The target is a lipocalin-like domain-containing protein from Bacteroidota, with this sequence: MNRSLFLFYFLSISCCLVAQSPLGKWKVVSEINEWQGEKFDSHKALISQKPCAANINYVIHSDGTYRLDGSKSGCDEKYIKIQEKLYSESVWTVSGDLITIGHKKAPSVGQKYKFSINGNRMVWKGTEGQGTITYQKI

The starting design was a helical minibinder of 84 residues: MELEELLEELGEKIKKKAIKDPVAVQRLFEDLEDDEEEAVIIEFIKSQNMAYLKKAVEYYKEKGDEEALENIEKAAKKALKKIE

The predicted pose of the binder on its target:
Amino acid sequence: MNRSLFLFYFLSISCCLVAQSPLGKWKVVSEINEWQGEKFDSHKALISQKPCAANINYVIHSDGTYRLDGSKSGCDEKYIKIQEKLYSESVWTVSGDLITIGHKKAPSVGQKYKFSINGNRMVWKGTEGQGTITYQKI
Amino acid sequence: MELEELLEELGEKIKKKAIKDPVAVQRLFEDLEDDEEEAVIIEFIKSQNMAYLKKAVEYYKEKGDEEALENIEKAAKKALKKIE
């Protein structure tokens, strides 16, 4: 009886451990937006103008911060400082399958995405008129 | 009325510009301070999401936070002057 209860408990824990966390370092693979009824990849547009931006990392930290790390991108220092500053106040929270991204100085007006993780890919699908961002884990 | 029209104009110009010159859109941030008064415009520049701008304005209107609305307007005007 005690051995059967222990096995059932063990199996329950194993099922919970399949869930994947958004924590870590990511690269953007695509960002599909819509304008005037047509979809476009705004990440592809950025890389076309600034190829080194393909190597920018996005870091989701356990302390609730979402930061850009351009230190190994190969982009010029002035450009990377602008990019790092643009994300210097970004925060994230998770509730179920929703990730909310916001600015810590405007905490009540975050942007909600439905996120999913499959292997080394994470997808943020906008729920409020945003597009879809696809990440690759580094 | 003027804030919502201002934000619609900014949003359309940012989206149009972002297709051909996304770096120019990112440079709009260079002259914005990263404090409370500009946070909403900063998040818009990052996401290019007009629904976010509308949600933020509605939130502050419902709270009666006139200072936040003034700061959003100021930041939007600054960004609009920089974009063609």
């Amino acid at each position: 009886m005690n051995r059967s209860l222990f096995l059932f408990y063990f199996l329950s824990i194993s099922c919970c451990l399949v869930a994947q966390s958004p924590l870590g370092k990511w690269k953007v693979v695509s960002e599909i937006n819509e304008w005037q009824g047509e979809k476009f990849d705004s990440h592809k547009a950025l890389i076309s103008q600034k190829p080194c931006a393909a190597n920018i990392n996005y870091v989701i930290h356990s302390d609730g911060t979402y930061r850009l790390d351009g230190s190994k991108s190969g982009c010029d220092e002035k450009y990377i400082k602008i990019q790092e500053k643009l994300y210097s106040e970004s925060v994230w929270t998770v509730s179920g399958d929703l990730i909310t991204i916001g600015h810590k100085k405007a905490p009540s007006v975050g942007q909600k995405y439905k996120f999913s993780i499959n292997g080394n890919r994470m997808v943020w699908k906008g729920t409020e008129g945003q597009g879809t961002i696809t990440y690759q884990k580094i | 009325m003027e804030l919502e029209e201002l934000l619609e104009e900014l949003g359309e110009k940012i989206k149009k510009k972002a297709i051909k010159d996304p770096v120019a859109v990112q440079r709009l941030f260079e002259d914005l301070e990263d404090d409370e008064e500009e946070a909403v415009i900063i998040e818009f520049i990052k996401s290019q999401n007009m629904a976010y701008l509308k949600k933020a304005v509605e939130y502050y209107k419902e709270k009666g936070d006139e200072e936040a609305l003034e700061n959003i307007e100021k930041a939007a005007k600054k960004a609009l002057k920089k974009i063609e």

The site ran across helices, strands and loops of the target. It offered hydrophobic side chains such as Trp35, Phe40, Ile82, Leu86 and Val109, polar ones such as Gln49, Ser90 and Gln111, and charged ones such as Lys78, Lys85 and Glu128. All structures and outcomes here were computed, and none was measured in the laboratory. Each mutant was compared with its parent, the best design up to that point.

N49L changed the loop between binder helices 3 and 4, where Asn49 made a hydrogen bond to target Gln111 and lay against Gln130. Predicted affinity was lower, and the parent was kept. The leucine rested on target Gly129 and Gln130, but its side chain could not form a hydrogen bond. The nonpolar contact was probably a poor exchange for the link to Gln111.

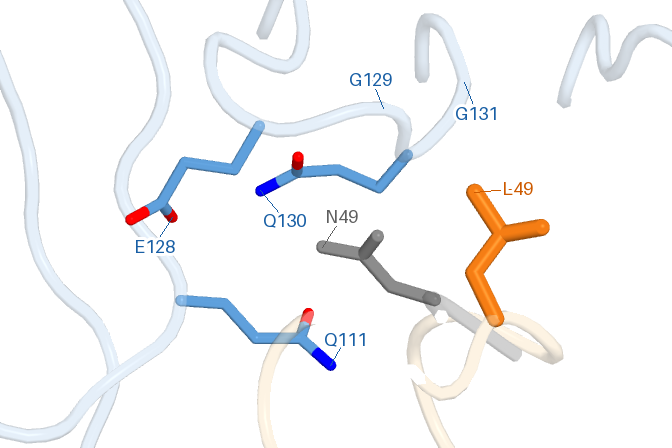
N49L is shown with the old side chain in gray, the new one in orange, and target residues including Gln111, Gly129 and Gln130 in blue. In every panel, a dashed line is a polar contact in that particular model; the description keeps to bonds found in a majority of the models.

K15M replaced a lysine in binder helix 1 that leaned on target Trp35. The mutant was superior by the score and became the parent. Met15 reached both Trp35 and Phe40 of the target, and binder Lys20 gained a backbone hydrogen bond to target Gln49. Methionine is flexible like lysine but uncharged, which likely suited this aromatic patch.

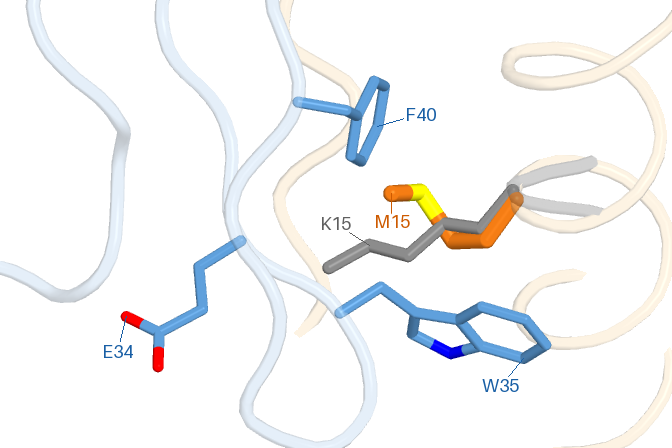
K15M is shown beside target Glu34, Trp35 and Phe40.

R27E reversed a charge in binder helix 2. Arg27 had no stable contact in the parent, although in the starting design it lay near target Lys78. The mutation was predicted to be beneficial and was carried forward. Glu27 only grazed target Ile82, but hydrogen bonds appeared from binder Glu30 to target Lys85, through backbone, and from binder Gln48 to target Ser42. A negative charge plausibly fitted better beside the target helix bearing Lys78 and Lys85.

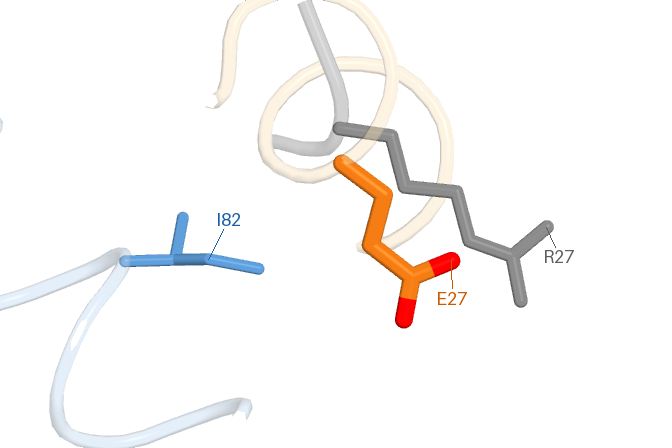
R27E is shown with target Ile82.

A51P placed a proline early in binder helix 4, where Ala51 made slight contact with target Glu128. This mutant was inferior by the score and was set aside. Pro51 brushed target Glu128 and Gly129, while binder Gln48 and Asn49 lost their hydrogen bonds to target Ser42 and the Glu128 backbone, respectively. The rigid proline may have shifted the loop just before it.

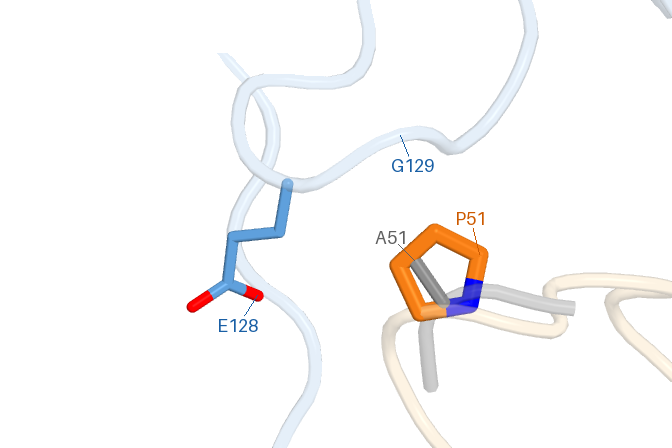
A51P is shown near target Glu128 and Gly129.

E12M altered a glutamate in binder helix 1 that rested against target Trp35. The mutation was predicted to be deleterious, so Glu12 stayed. Methionine touched the same tryptophan and found no further partner, and binder Gln48 lost its hydrogen bond to target Ser42. The local contacts did not explain the result.

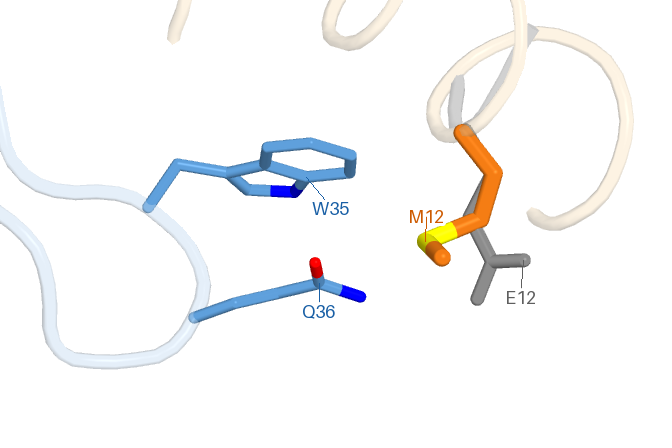
E12M is shown beside target Trp35 and Gln36.

D35V removed a charge at the start of binder helix 3, where Asp35 lightly touched target His103 and Lys105. Predicted affinity fell below that of the parent, which was retained. Valine sat against target Lys85, Glu89 and His103, but hydrogen bonds were lost between binder Glu30 and target Lys85 and between binder Asp34 and target Ser88. Aspartate often stabilizes the beginning of a helix, so valine may have unsettled this stretch despite its closer contact.

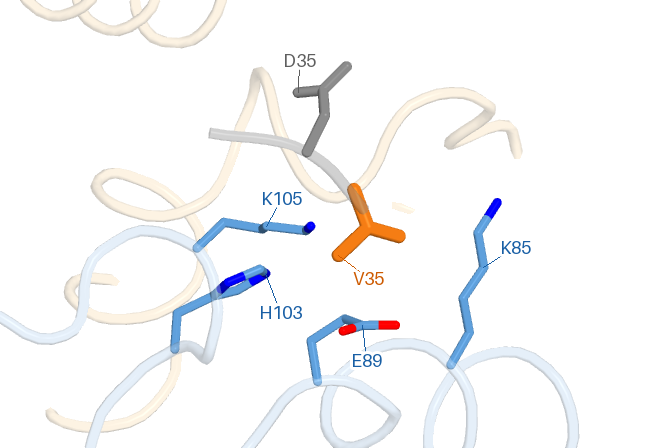
D35V is shown among target Lys85, Glu89, His103 and Lys105.

L32E introduced a charge into the loop between binder helices 2 and 3, where Leu32 had a backbone hydrogen bond with target Lys85. Predicted affinity was higher, and the new parent carried K15M, R27E and L32E. Glu32 kept that bond, and binder Gln26 gained contact with target Leu86. No new salt bridge appeared, so longer-range attraction to the target's lysines is only a possible explanation.

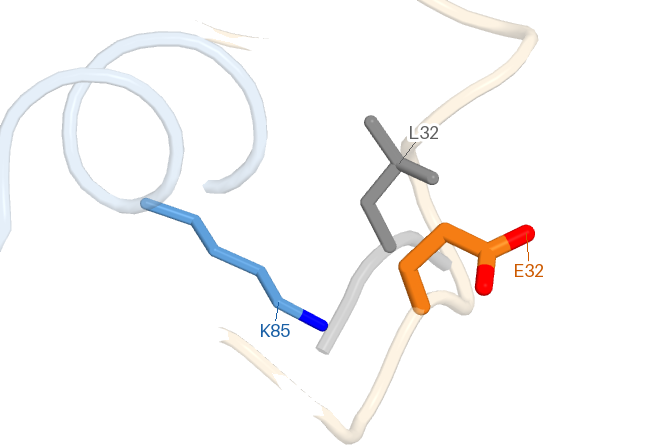
L32E is shown with target Lys85.

A39L enlarged a residue in binder helix 3 that fitted against target His103 and Lys105. By the score, the mutant was inferior, and it was dropped. Leucine contacted target His103 and Ala106, while binder Glu43, a turn along the helix, lost touch with target Gly102 and His103. The extra bulk probably held the helix away from this strand.

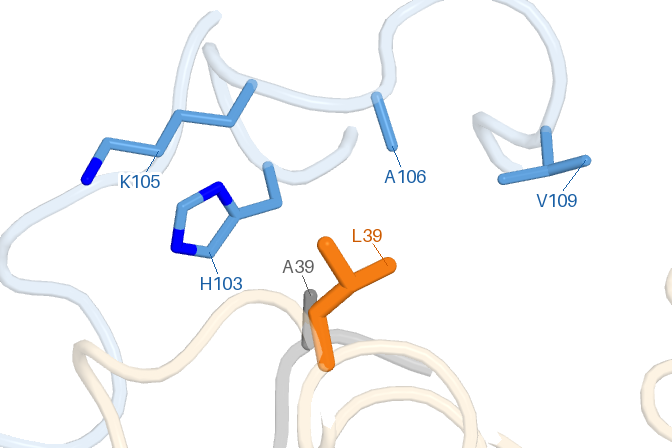
A39L is shown with target His103, Lys105, Ala106 and Val109.

Q48T shortened a side chain in the loop after binder helix 3, where Gln48 formed hydrogen bonds to target Asn33 and Ser42. The change was predicted to be deleterious and was not kept. Threonine made only a glancing contact with Asn33, and binder Asn49 lost its hydrogen bond to target Gln111. Glutamine's length seemed necessary to reach its polar partners.

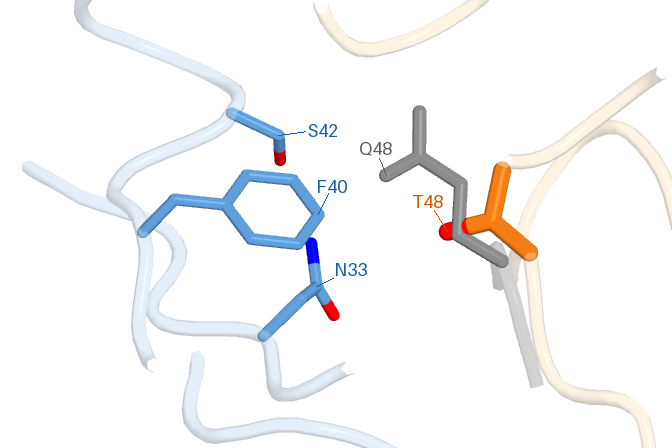
Q48T is shown near target Asn33, Phe40 and Ser42.

P22T replaced the proline that began binder helix 2 and nestled against target Ala45, Leu46 and Gln49. The mutant had lower predicted affinity, so proline remained. Threonine made a backbone hydrogen bond with Gln49 but gave up the packing, and lost hydrogen bonds elsewhere included that from binder Gln26 to target Tyr79. The ring likely both filled this spot and helped position the helix.

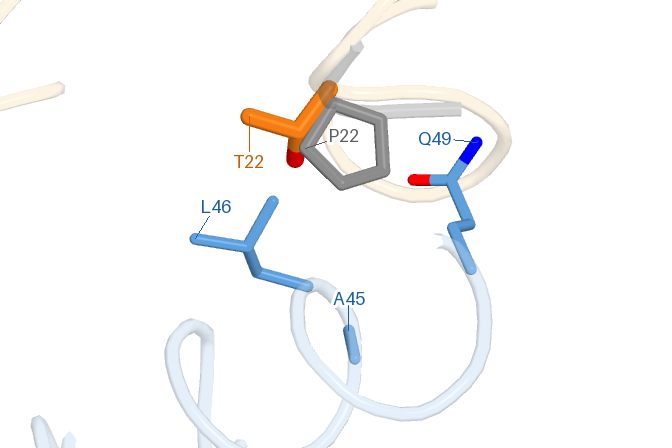
P22T is shown against target Ala45, Leu46 and Gln49.

K46L changed a lysine in binder helix 3 that lay along target Leu86 and Tyr87 and made hydrogen bonds to Ser90 and the Leu86 backbone. Predicted affinity was far lower, and the mutation was discarded. Leucine still touched both hydrophobic residues, but the hydrogen bonds were gone and nearby contacts rearranged. Lysine apparently served a double purpose, packing with its carbon chain and bonding with its amino group, and leucine could supply only the packing.

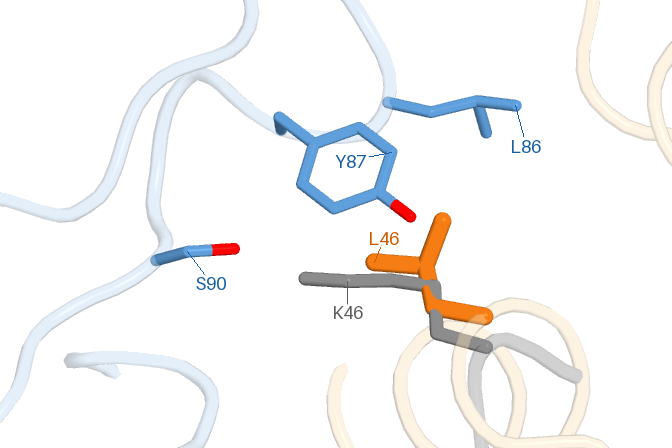
K46L is shown with target Leu86, Tyr87 and Ser90.

Y59L altered binder helix 4, where Tyr59 covered target Ser108 and Val109 and formed a hydrogen bond to Ser108. The mutant was inferior to its parent by the score and went no further. Leucine scarcely reached either target residue. The smaller side chain probably covered this loop too poorly, although the mutation removed the ring and the hydroxyl together and could not separate their roles.

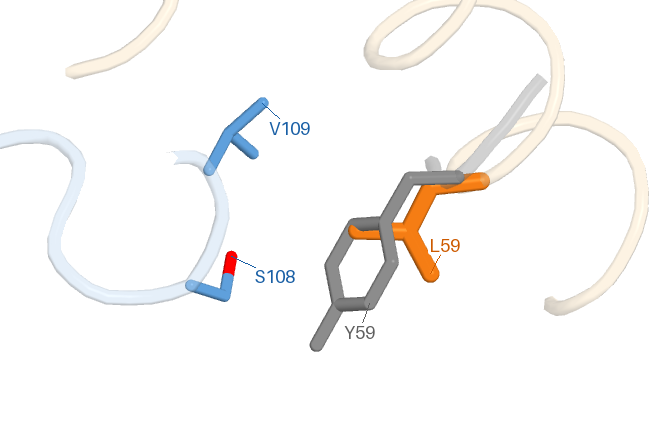
Y59L is shown beside target Ser108 and Val109.

I19N put a polar residue into binder helix 1, where Ile19 lay against target Trp35 and Phe40. The mutation was predicted to be neutral, and the parent stood. Asparagine only skimmed target Phe40 and Ala45, and binder Pro22 lost contact with Ala45. The contacts did not explain why this loss of packing was tolerated.

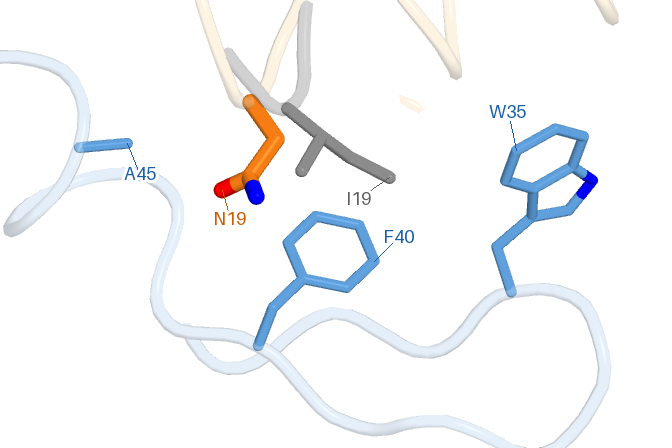
I19N is shown with target Trp35, Phe40 and Ala45.

I42L exchanged isomers in binder helix 3, where Ile42 made marginal contact with target Leu86. Predicted affinity was about the same, so isoleucine was retained. Leucine lightly touched target Leu86 and His103. Neither side chain engaged the target closely, which may be why the branching mattered little.

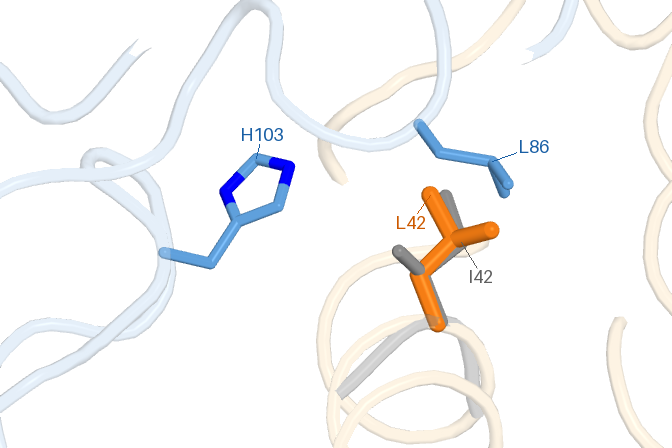
I42L is shown near target Leu86 and His103.

Y59F removed the hydroxyl from binder Tyr59, which was hydrogen bonded to target Ser108 and lay over Ser108 and Val109. The mutant was roughly level by the score and did not replace the parent. Phenylalanine lost the bond but stayed against both target residues. Taken with Y59L, this suggested that the aromatic ring mattered and the hydroxyl was dispensable.

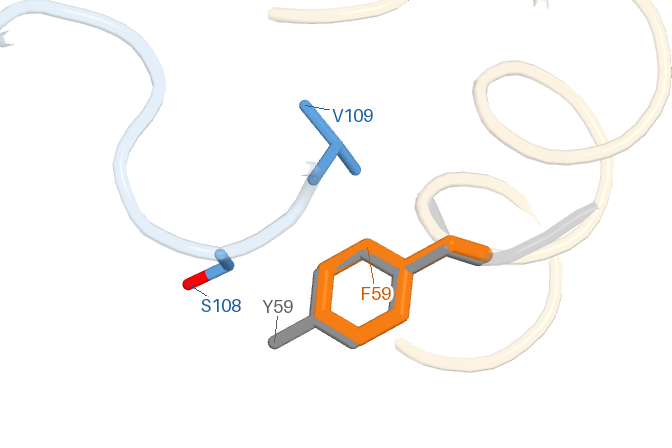
Y59F is shown beside target Ser108 and Val109.

S47N enlarged the residue at the end of binder helix 3, where Ser47 formed a hydrogen bond to target Gln111. The mutation was predicted to be strongly deleterious, and serine stayed. Asparagine touched Gln111 without bonding to it. Hydrogen bonds involving backbone also disappeared between binder Glu43 and target Gln111 and between binder Lys46 and target Leu86. There was probably too little room for the amide, so the neighboring part of the helix was displaced.

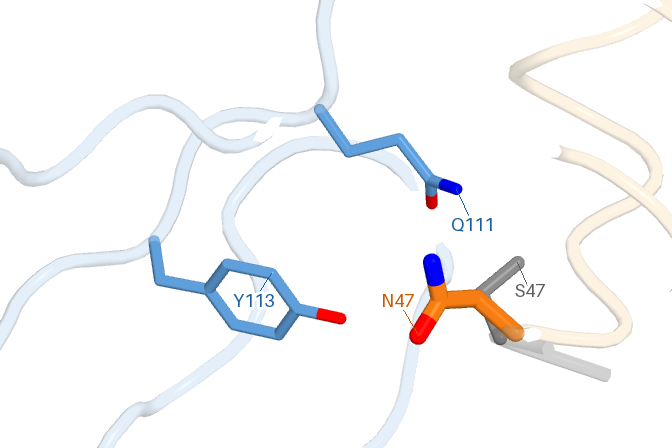
S47N is shown with target Gln111 and Tyr113.

N49H placed a ring in the loop after binder helix 3. In this parent, Asn49 made hydrogen bonds to target Gln111 and the Glu128 backbone and rested on Gly129 and Gln130. Predicted affinity was lower, leaving the parent unchanged. Histidine kept only the Gln130 contact, and binder Gln48 lost its bonds to target Asn33 and Ser42. Since histidine, like leucine earlier, failed to bond with target Gln111, the position seemed to need asparagine's size and geometry as well as its polarity.

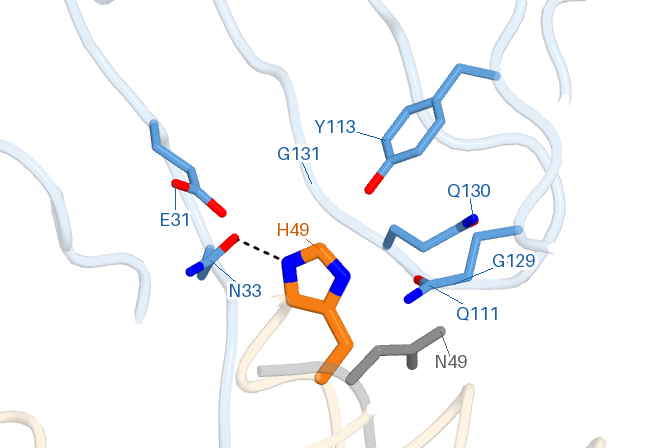
N49H is shown among target residues including Asn33, Gln111, Gly129 and Gln130.

The best design overall combined K15M, R27E and L32E. It was far superior to the start by the score, and its interface was predicted with confidence. Its sequence was: MELEELLEELGEKIMKKAIKDPVAVQELFEDEEDDEEEAVIIEFIKSQNMAYLKKAVEYYKEKGDEEALENIEKAAKKALKKIE

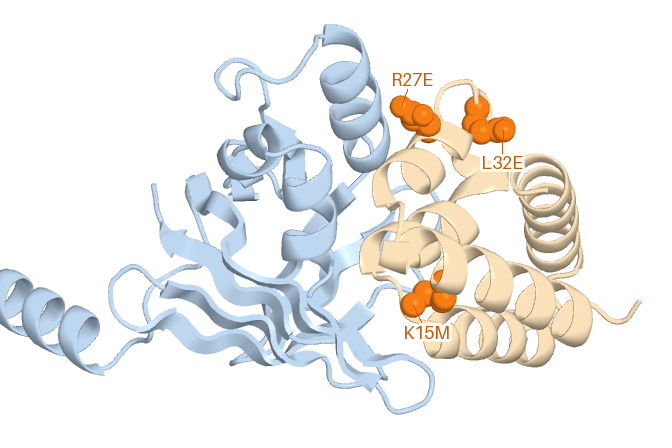
The whole final complex is shown with the target in pale blue, the binder in pale orange, and the side chains that differ from the start as orange spheres.

Against this target, the predictions favor a closely fitted polar segment at binder positions 46 to 49. Binder Lys46, bonding to target Ser90 and the Leu86 backbone, and the small binder Ser47, bonding to target Gln111, were the costliest residues to replace. Next to them, the predictions favor a long amide at position 48 to reach target Asn33 and Ser42, and a short amide at 49 for target Gln111 and the Glu128 backbone.

Around that segment, they favor nonpolar binder side chains of suitable shape: methionine at 15 near target Trp35, proline at 22 against target Ala45 and Leu46, a small alanine at 39 against target His103, and an aromatic ring at 59 over target Ser108 and Val109. They also favor glutamates at binder positions 27 and 32, near the target's lysine-bearing helix, while positions 19 and 42 tolerated the substitutions tried. They argue against adding bulk at binder positions 39 and 47, placing proline at 51, making the acidic residues at 12 and 35 hydrophobic, and trading the polar segment's hydrogen bonds for nonpolar contact.